Target, DUF2914 domain-containing protein: MKISLSRFILFTTMAWCLVNTPAHAQDGIWDRDHIARGILTSGIEDREPVDDLGTETVHPGNAEWRVYFFTQVLQQNDMEIAHLWFHGGELVAEVALPIGSENWRTYSSKVIRPQDSGDWRVLVVNSEQEMLLEYNFYVAGSE

Starting antibody Fv, with VH and VL each numbered sequentially: VH: EVQLVQSGAEVKKPGASVKVSCKASGYNINLFGLYWVRQAPGQGLEWIGEIFPAFNSINFNEKFKSRATLTVDTSTSTAYLELSSLRSEDTAVYYCARSAIPAYWGQGTLVTVSS VL: DIQMTQSPSSLSASVGDRVTITCKASQNIHGNLAWFQQKPGKAPKGLIRSNSYLSSGVPSRFSGSGSGTDFTLTISSLQPEDFATYYCQQQEEKPYTFGQGTKVEIK

The predicted pose of the binder on its target:
């Protein structure tokens, strides 16, 4: 089932008024027909994620820590996608990613500083304004 | 088809304000970031700031933050850049552009600041 | 802010020449680079996004390459319609800064 970005925004607004659920569970929309994998990782090697940080991770305490969001995209070769990065509900990056085939691996990355702990989100949308993936994750601050 | 149509040229005196409009058609203005860029005569491009209406997200280049305001009227599908305390250095063509996939640009609005 | 430095600031070339323009970022931008073409009196036009991906309708004589901090736009065989000013823009972090531009003029 495809969900447009406009419907997603409407649902998010209504949910904000009704229930405050933990942001740490993978409870976002995931179009499994078009996104085979969505992985938060500490690095990319040979076009594959090196690990899976999951939906909860701890900032290592370094001044700068670069994390990657990897997506394996299916059957979107006539379109483009974007990764929209949010921290604390605020949009902090928009990364346009070309799709070169019917089974395409691509990724974006973002520096997370120690003061950027808290709730993060990556939205994956395509050029027809369809939402393919909502990935919520939490970065715990270092002690 | 996506179009961004901007308001016409403006002539202002130093110290005044200007408000440039950018009317979007062919897409939902709420669902994309829209940013502003300016170009002084004979000069390069300078990024001013961006608004993403659906997420209430506004980001500025620090150079403009104290004097610039970005708004969107979703009922008219129109974005606005307001720049206050104008100086002669603000003479430029101001462009709006839709960010992300794919990008589209308005035709530009010349703002001239002269005494 | 990430600073972008283009070189050269201008160049003269003939139809059929191979033209290269370079763009250097003050820090690693991880391939988050776009190239734009601007003709006098017109808005910029997107040529390349994500370093090497041509925008729709852009001729294949345009190509982008590079990584890390160093990027290159190449026009393999310059055509009359390619005389313009070219800008790079980093899209790694806001503000999305531009290079100062490279003017390509007819020799």
């Amino acid at each position: 089932m495809k969900i447009s970005l406009s419907r997603f925004i409407l649902f998010t607004t209504m949910a904000w008024c009704l229930v405050n659920t933990p942001a740490h569970a993978q409870d976002g929309i995931w179009d499994r027909d078009h996104i085979a994998r969505g992985i938060l990782t500490s690095g990319i090697e040979d076009r594959e994620p090196v690990d899976d940080l999951g939906t909860e991770t701890v900032h290592p305490g370094n001044a700068e820590w670069r994390v990657y969001f990897f997506t394996q995209v299916l059957q979107q070769n006539d379109m483009e996608i974007a990764h929209l990065w949010f921290h604390g509900g605020e949009l902090v990056a928009e990364v346009a990613l070309p799709i070169g085939s019917e089974n395409w691996r691509t990724y974006s990355s973002k520096v997370i500083r120690p003061q950027d702990s808290g709730d993060w989100r990556v939205l994956v949308v395509n050029s027809e304004q369809e939402m393919l993936l909502e990935y919520n994750f939490y970065v715990a601050g270092s002690e | 088809e996506v179009q961004l149509v901007q308001s016409g040229a403006e002539v202002k005196k130093p110290g005044a304000s200007v408000k440039v409009s950018c009317k979007a058609s062919g897409y939902n203005i709420n669902l994309f970031g829209l940013y502003w860029v300016r170009q002084a005569p004979g000069q390069g491009l300078e990024w001013i700031g961006e608004i993403f209406p659906a997420f209430n997200s506004i980001n500025f280049n620090e150079k403009f933050k104290s004097r610039a305001t970005l708004t969107v009227d979703t009922s008219t599908s129109t974005a606005y850049l307001e720049l206050s305390s104008l100086r002669s250095e603000d003479t430029a063509v101001y462009y709006c552009a839709r960010s992300a996939i794919p990008a589209y640009w308005g035709q530009g609005t010349l703002v001239t600041v002269s005494s | 802010d990430i600073q972008m430095t283009q070189s050269p600031s201008s160049l003269s070339a003939s139809v059929g020449d191979r033209v290269t323009i370079t763009c250097k970022a003050s820090q690693n931008i991880h391939g988050n680079l776009a190239w734009f073409q601007q003709k006098p009196g017109k808005a910029p036009k997107g040529l390349i996004r994500s370093n090497s991906y041509l925008s729709s309708g852009v001729p294949s004589r345009f190509s982008g390459s590079g990584s890390g901090t160093d990027f290159t736009l190449t026009i393999s065989s310059l055509q009359p319609e390619d005389f313009a000013t070219y800008y790079c823009q980093q899209q790694e972090e806001k503000p999305y800064t531009f290079g100062q531009g490279t003017k390509v003029e007819i020799k």

All structures and binding outcomes here were computed, not measured in experiments.

## Candidate 1

The VH F55Y edit was predicted to severely compromise affinity. In the parent, the starting Fv, VH Phe55 in CDR-H2 lay against target Ile9, Phe86 and Leu123. Tyrosine added only a hydroxyl, yet the candidate could not be placed reliably on the target. This hydrophobic patch may have offered the polar group no partner.

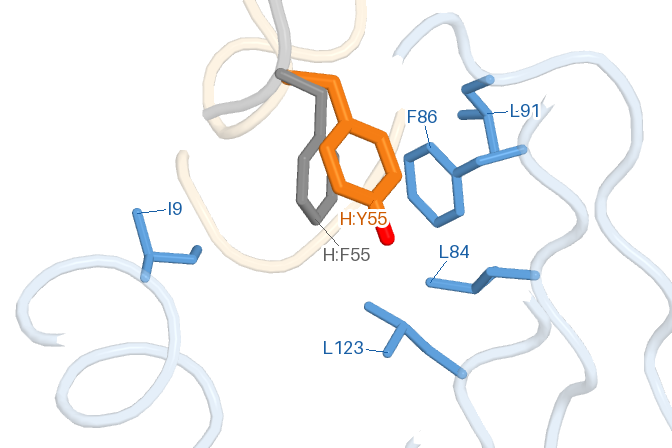
VH F55Y laid onto the parent's pose, with the old side chain gray, the new one orange, and target residues including Ile9, Phe86 and Leu123 blue. These views use one predicted model apiece and draw its polar contacts as dashes; the text goes by what most predictions agree on, which may be fewer bonds.

## Candidate 2

VH I101N with VL H30F was a large predicted loss for binding. VH Ile101 in CDR-H3 had nestled among target Glu80, Ile81, Ala82, Ala96, Asn126 and Ser127, while VL His30 in CDR-L1 had hydrogen-bonded to target Arg66. Asparagine offered less nonpolar surface, and phenylalanine could not keep that bond. With no dependable structure, either edit could have been responsible.

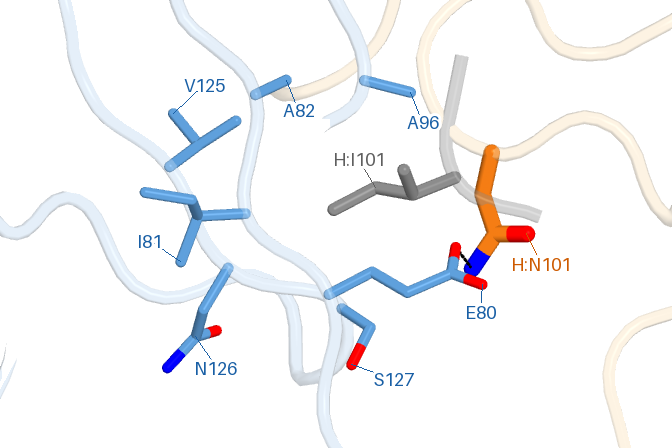
VH I101N among target Glu80, Ile81, Ala82, Ala96, Asn126 and Ser127.

## Candidate 3

For VH F32Y with VL E92V, the computed binding verdict was much worse. VH Phe32 in CDR-H1 had rested on target Gln129, and VL Glu92 in CDR-L3 had formed a salt bridge with target Arg66. The new arrangement was uncertain. Tyrosine kept the ring whereas valine removed the charge, making the lost bridge a plausible but unproven cause.

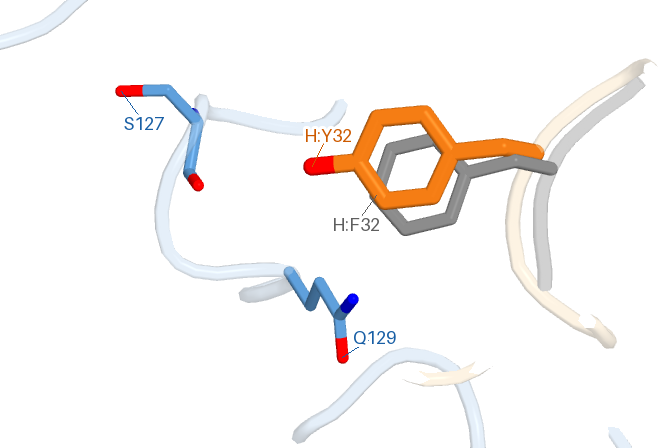
VH F32Y laid onto the parent's pose beside target Ser127 and Gln129.

## Candidate 4

When VH G33V was modeled, the complex was greatly stabilized. VH Gly33 in CDR-H1 had hardly reached target Glu94, but valine pressed against it, probably filling space that glycine left empty.

Elsewhere, VH Phe52 gained contact with target Phe86, VH Asn59 and VL Lys94 hydrogen-bonded to the backbone of target Leu91, and VH Glu50 no longer sat close to the like-charged target Glu94. VH Phe55 lost touch with target Ile9, as did VH Ile101 with target Ala82. This candidate became the parent.

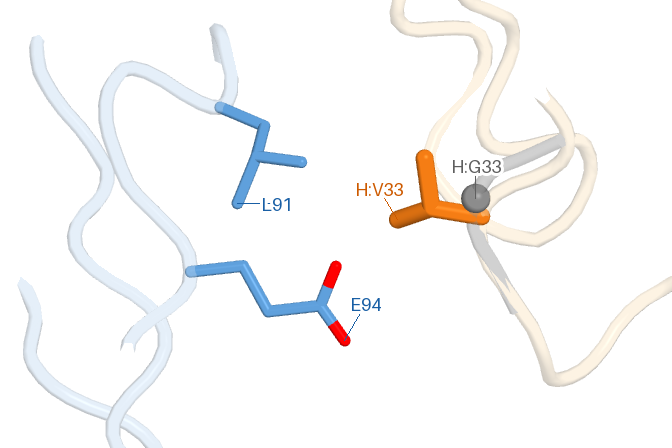
VH G33V beside target Leu91 and Glu94.

## Candidate 5

VL Y53V with VL Y96A was expected to impair binding badly. VL Tyr53 in CDR-L2 had leaned on target Pro98, and VL Tyr96 in CDR-L3 had grazed target Val92 and Ala93. No trustworthy complex emerged. Aromatic rings pair well with proline, so losing that contact may have mattered, but both rings were removed together. Neither edit was kept.

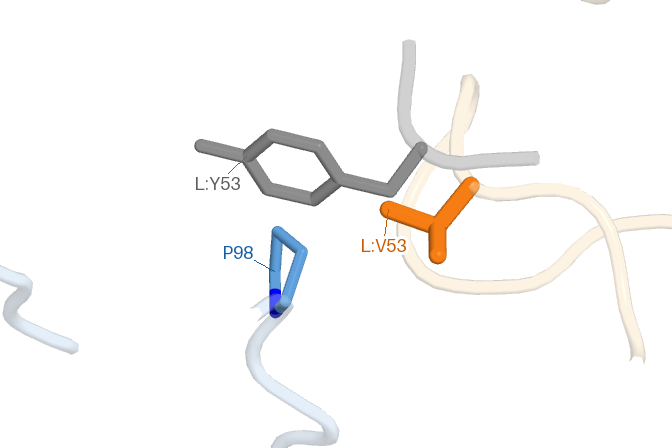
VL Y53V beside target Pro98.

## Candidate 6

The VL H30E and VL E92Y edits sharply compromised predicted affinity. Both old residues had held target Arg66, the histidine by a hydrogen bond and the glutamate by a salt bridge. The pair effectively moved a negative charge from CDR-L3 to CDR-L1. The new glutamate may not have replaced the old bridge, though the geometry was too uncertain to tell.

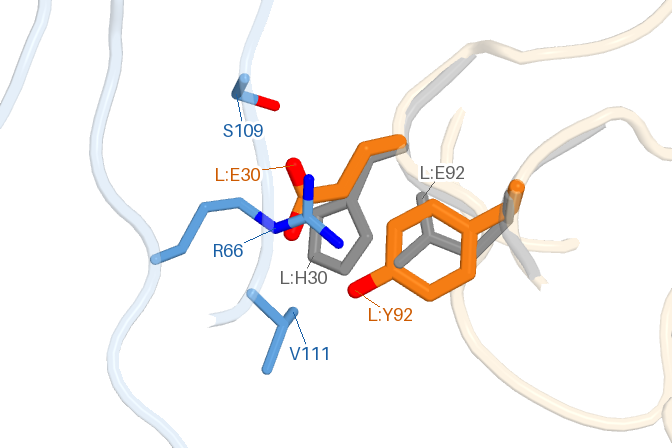
VL E92Y and VL H30E laid onto the parent's pose near target Arg66, Ser109 and Val111.

## Candidate 7

VH N59F with VH S99K was a heavy loss for modeled binding. VH Asn59 in CDR-H2 had hydrogen-bonded to the backbone of target Leu91, and VH Ser99 in CDR-H3 to target Glu94. The candidate found no convincing fit. Phenylalanine could not make the first bond, and lysine, although complementary to glutamate in charge, may have been too long for the serine's place.

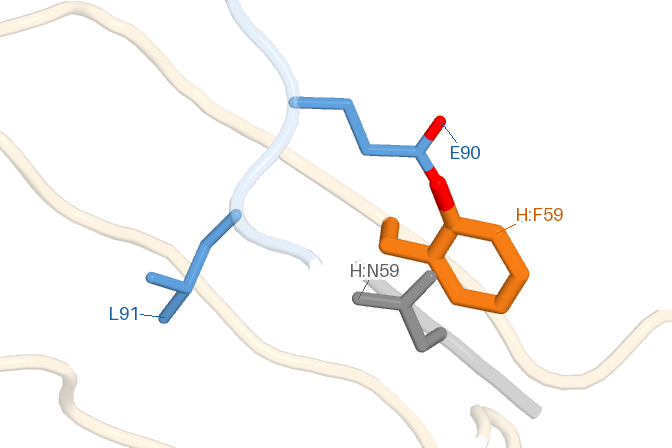
VH N59F beside target Glu90 and Leu91.

## Candidate 8

For VH F55Y with VL R49H, the predicted verdict was far weaker binding. In the parent, VH Phe55 had met target Phe86 and Leu123, while the framework residue VL Arg49 had only brushed target Ala96. The new contacts could not be established. VH F55Y had already been damaging alone, so the result said little about the histidine.

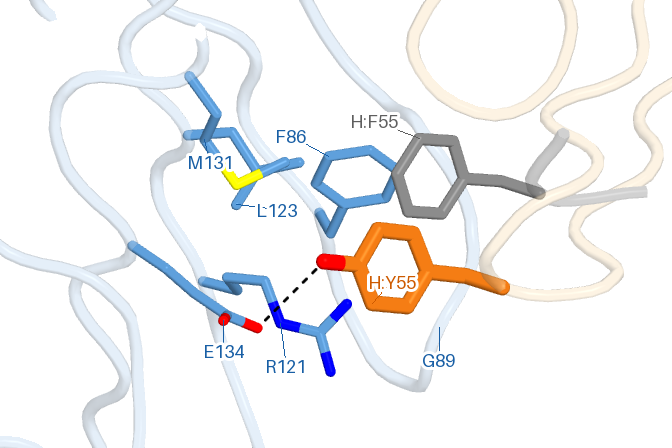
VH F55Y with target residues including Phe86, Gly89, Arg121 and Leu123.

## Candidate 9

When VH S57D was modeled, the complex was strongly destabilized. VH Ser57 in CDR-H2 had hydrogen-bonded to the backbone of target Leu91. Unlike a hydroxyl, a carboxylate cannot donate a hydrogen bond, and it is costly to remove from water. Either property could have explained the loss, although no reliable structure was available to check.

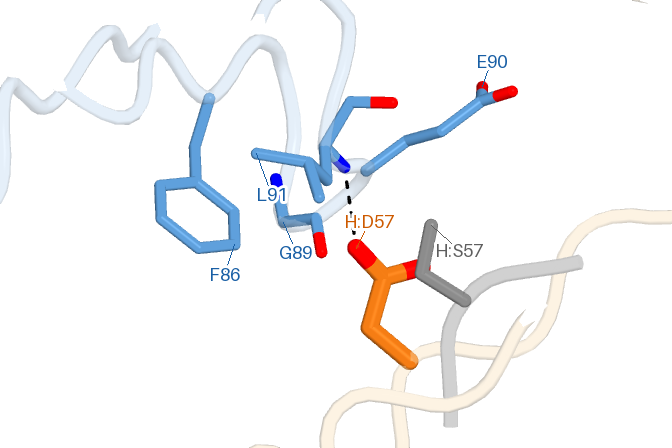
VH S57D near target Phe86, Gly89, Glu90 and Leu91.

## Candidate 10

VH I101H was predicted to impair binding severely. The isoleucine had fitted against target Glu80, Ile81, Ala96, Asn126 and Ser127, whereas histidine left the binding mode unresolved. Its flat, polar ring probably suited this site less well than a branched aliphatic chain. That reading also fitted the asparagine in candidate 2, and here the edit stood alone.

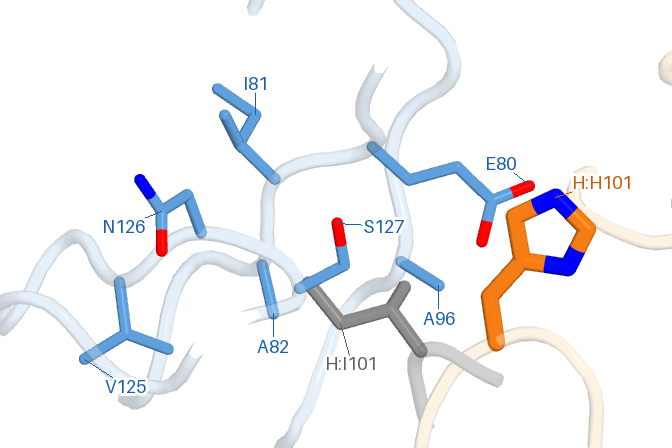
VH I101H laid onto the parent's pose among target Glu80, Ile81, Ala96, Asn126 and Ser127.

## Candidate 11

The VH E50K and VL Y53R edits greatly compromised computed affinity. VH Glu50 in CDR-H2 had made only glancing contact with target Leu91, and VL Tyr53 had covered target Pro98. The Fv could not be positioned with any certainty. As in candidate 5, removing the tyrosine ring may have hurt, but its effect could not be separated from the charge reversal in VH.

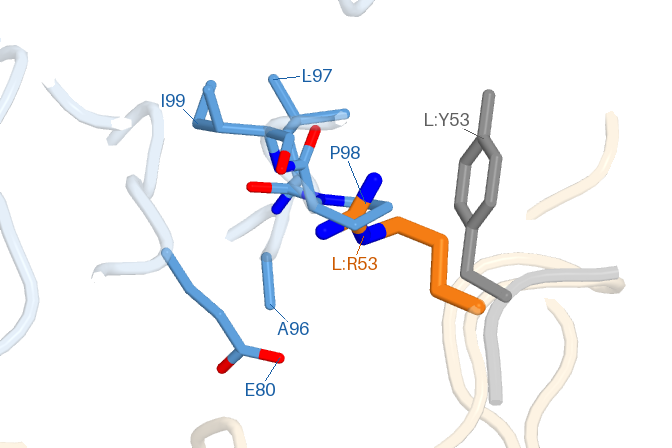
VL Y53R laid onto the parent's pose near target Glu80, Ala96, Leu97 and Pro98.

## Candidate 12

VH V33D with VH F55Y was a major predicted loss for binding. VH Val33 had sat against target Glu94, and VH Phe55 against target Phe86 and Leu123. No credible arrangement resulted. Aspartate would have put one negative charge beside another, though VH F55Y alone could have accounted for the outcome.

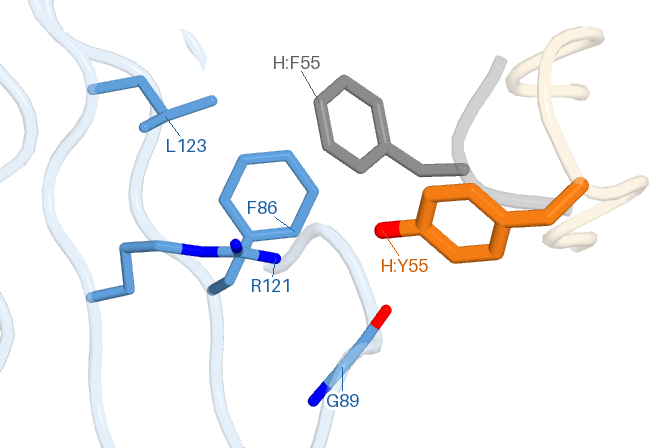
VH F55Y laid onto the parent's pose near target Phe86, Gly89, Arg121 and Leu123.

## Candidate 13

For VH A100P with VL H30D, the modeled verdict was improved binding. VH Ala100 in CDR-H3 had scarcely met target Glu94, whereas proline settled against it and may also have stiffened the loop. VL Asp30 stayed in contact with target Arg66, now with a complementary charge, but hydrogen-bonded to target Ser109 instead.

VH Phe55 regained target Ile9 and VH Ile101 regained target Ala82, although VH Glu50 again approached the like-charged target Glu94. Neither edit could be credited alone, and both were carried into the new parent.

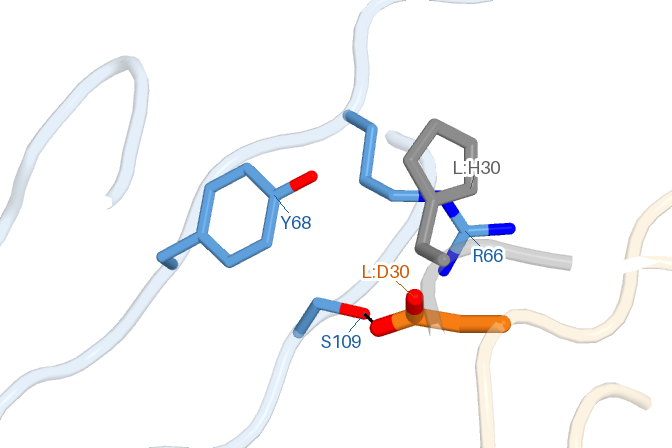
VL H30D beside target Arg66, Tyr68 and Ser109.

## Candidate 14

When VH V33E and VL N28V were modeled together, the complex was badly destabilized. VH Val33 had contacted target Glu94, and VL Asn28 in CDR-L1 had hydrogen-bonded through its backbone to target Arg66. Valine could in principle keep a backbone bond, so repulsion between the glutamates seemed the likelier cause. The candidate's placement was too doubtful to confirm this.

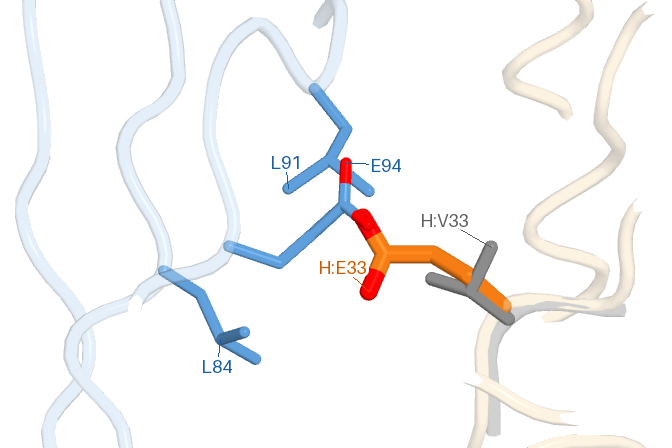
VH V33E laid onto the parent's pose near target Leu84, Leu91 and Glu94.

## Candidate 15

VH F32Y with VL N32H was expected to improve binding. VH Tyr32 kept the contact with target Gln129. VL Asn32 in CDR-L1 had only skimmed target Arg66, Val95 and Ser109, while the larger histidine lay against the latter two. VL Arg49 also gained contact with target Pro98.

The closer fit suggested a role for histidine, though neither edit was tested alone. The result also pointed toward VL E92V as the problem in candidate 3. Both new edits were kept.

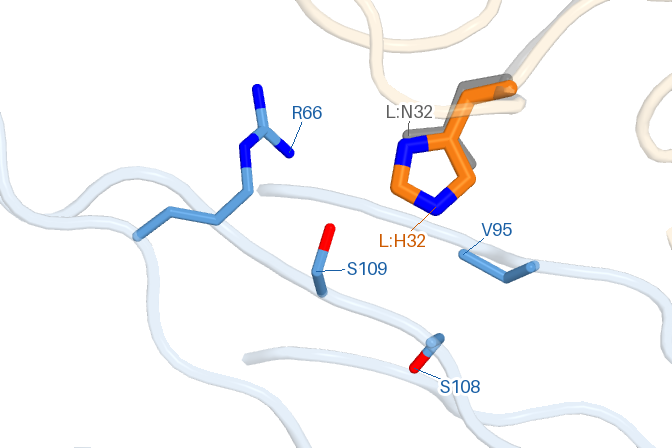
VL N32H near target Arg66, Val95, Ser108 and Ser109.

## The final design

Candidate 15 was the best overall, with far better predicted binding than the starting Fv. It carried VH F32Y, G33V and A100P, together with VL H30D and N32H.

Final sequence: VH: EVQLVQSGAEVKKPGASVKVSCKASGYNINLYVLYWVRQAPGQGLEWIGEIFPAFNSINFNEKFKSRATLTVDTSTSTAYLELSSLRSEDTAVYYCARSPIPAYWGQGTLVTVSS VL: DIQMTQSPSSLSASVGDRVTITCKASQNIDGHLAWFQQKPGKAPKGLIRSNSYLSSGVPSRFSGSGSGTDFTLTISSLQPEDFATYYCQQQEEKPYTFGQGTKVEIK

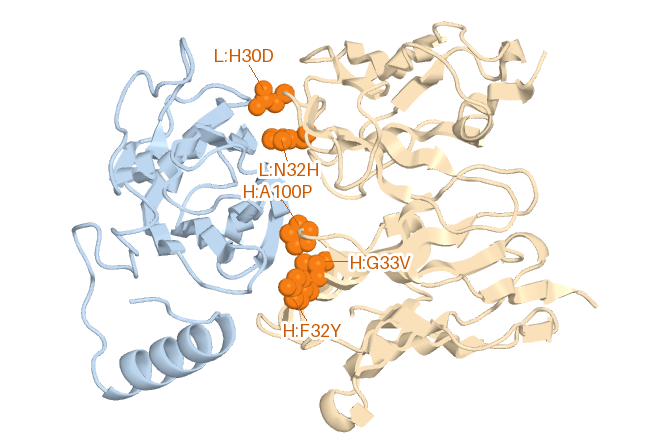
The whole final complex, with the target pale blue, the binder pale orange and the side chains that differ from the start as orange spheres.

## What the target wanted

In VH, the predictions favored close nonpolar packing: Phe52 on target Leu84 and Leu91, Phe55 on target Phe86 and Leu123, and aliphatic Ile101 around target Ile81, Ala82 and Ala96. Compact VH Val33 and Pro100 met target Glu94, with the valine the only gain traced to a single edit. VH Leu31 and aromatic Tyr32 covered target Gln129.

In VL, they favored complementary charges, with Glu92, Glu93, Arg49 and Lys94 bridging to target Arg66, Arg113, Glu80 and Glu94, respectively. VL Asp30 hydrogen-bonded to target Ser109, while the rings of VL His32, Tyr53 and Tyr96 met target Val95, Pro98 and Glu94, respectively.

The predictions argued most clearly against tyrosine at VH 55, aspartate at VH 57 and histidine at VH 101. On the weaker evidence of paired edits, they also disfavored acids at VH 33, bulky replacements for VH Asn59 and Ser99, and removal of VL Tyr53 or Glu92.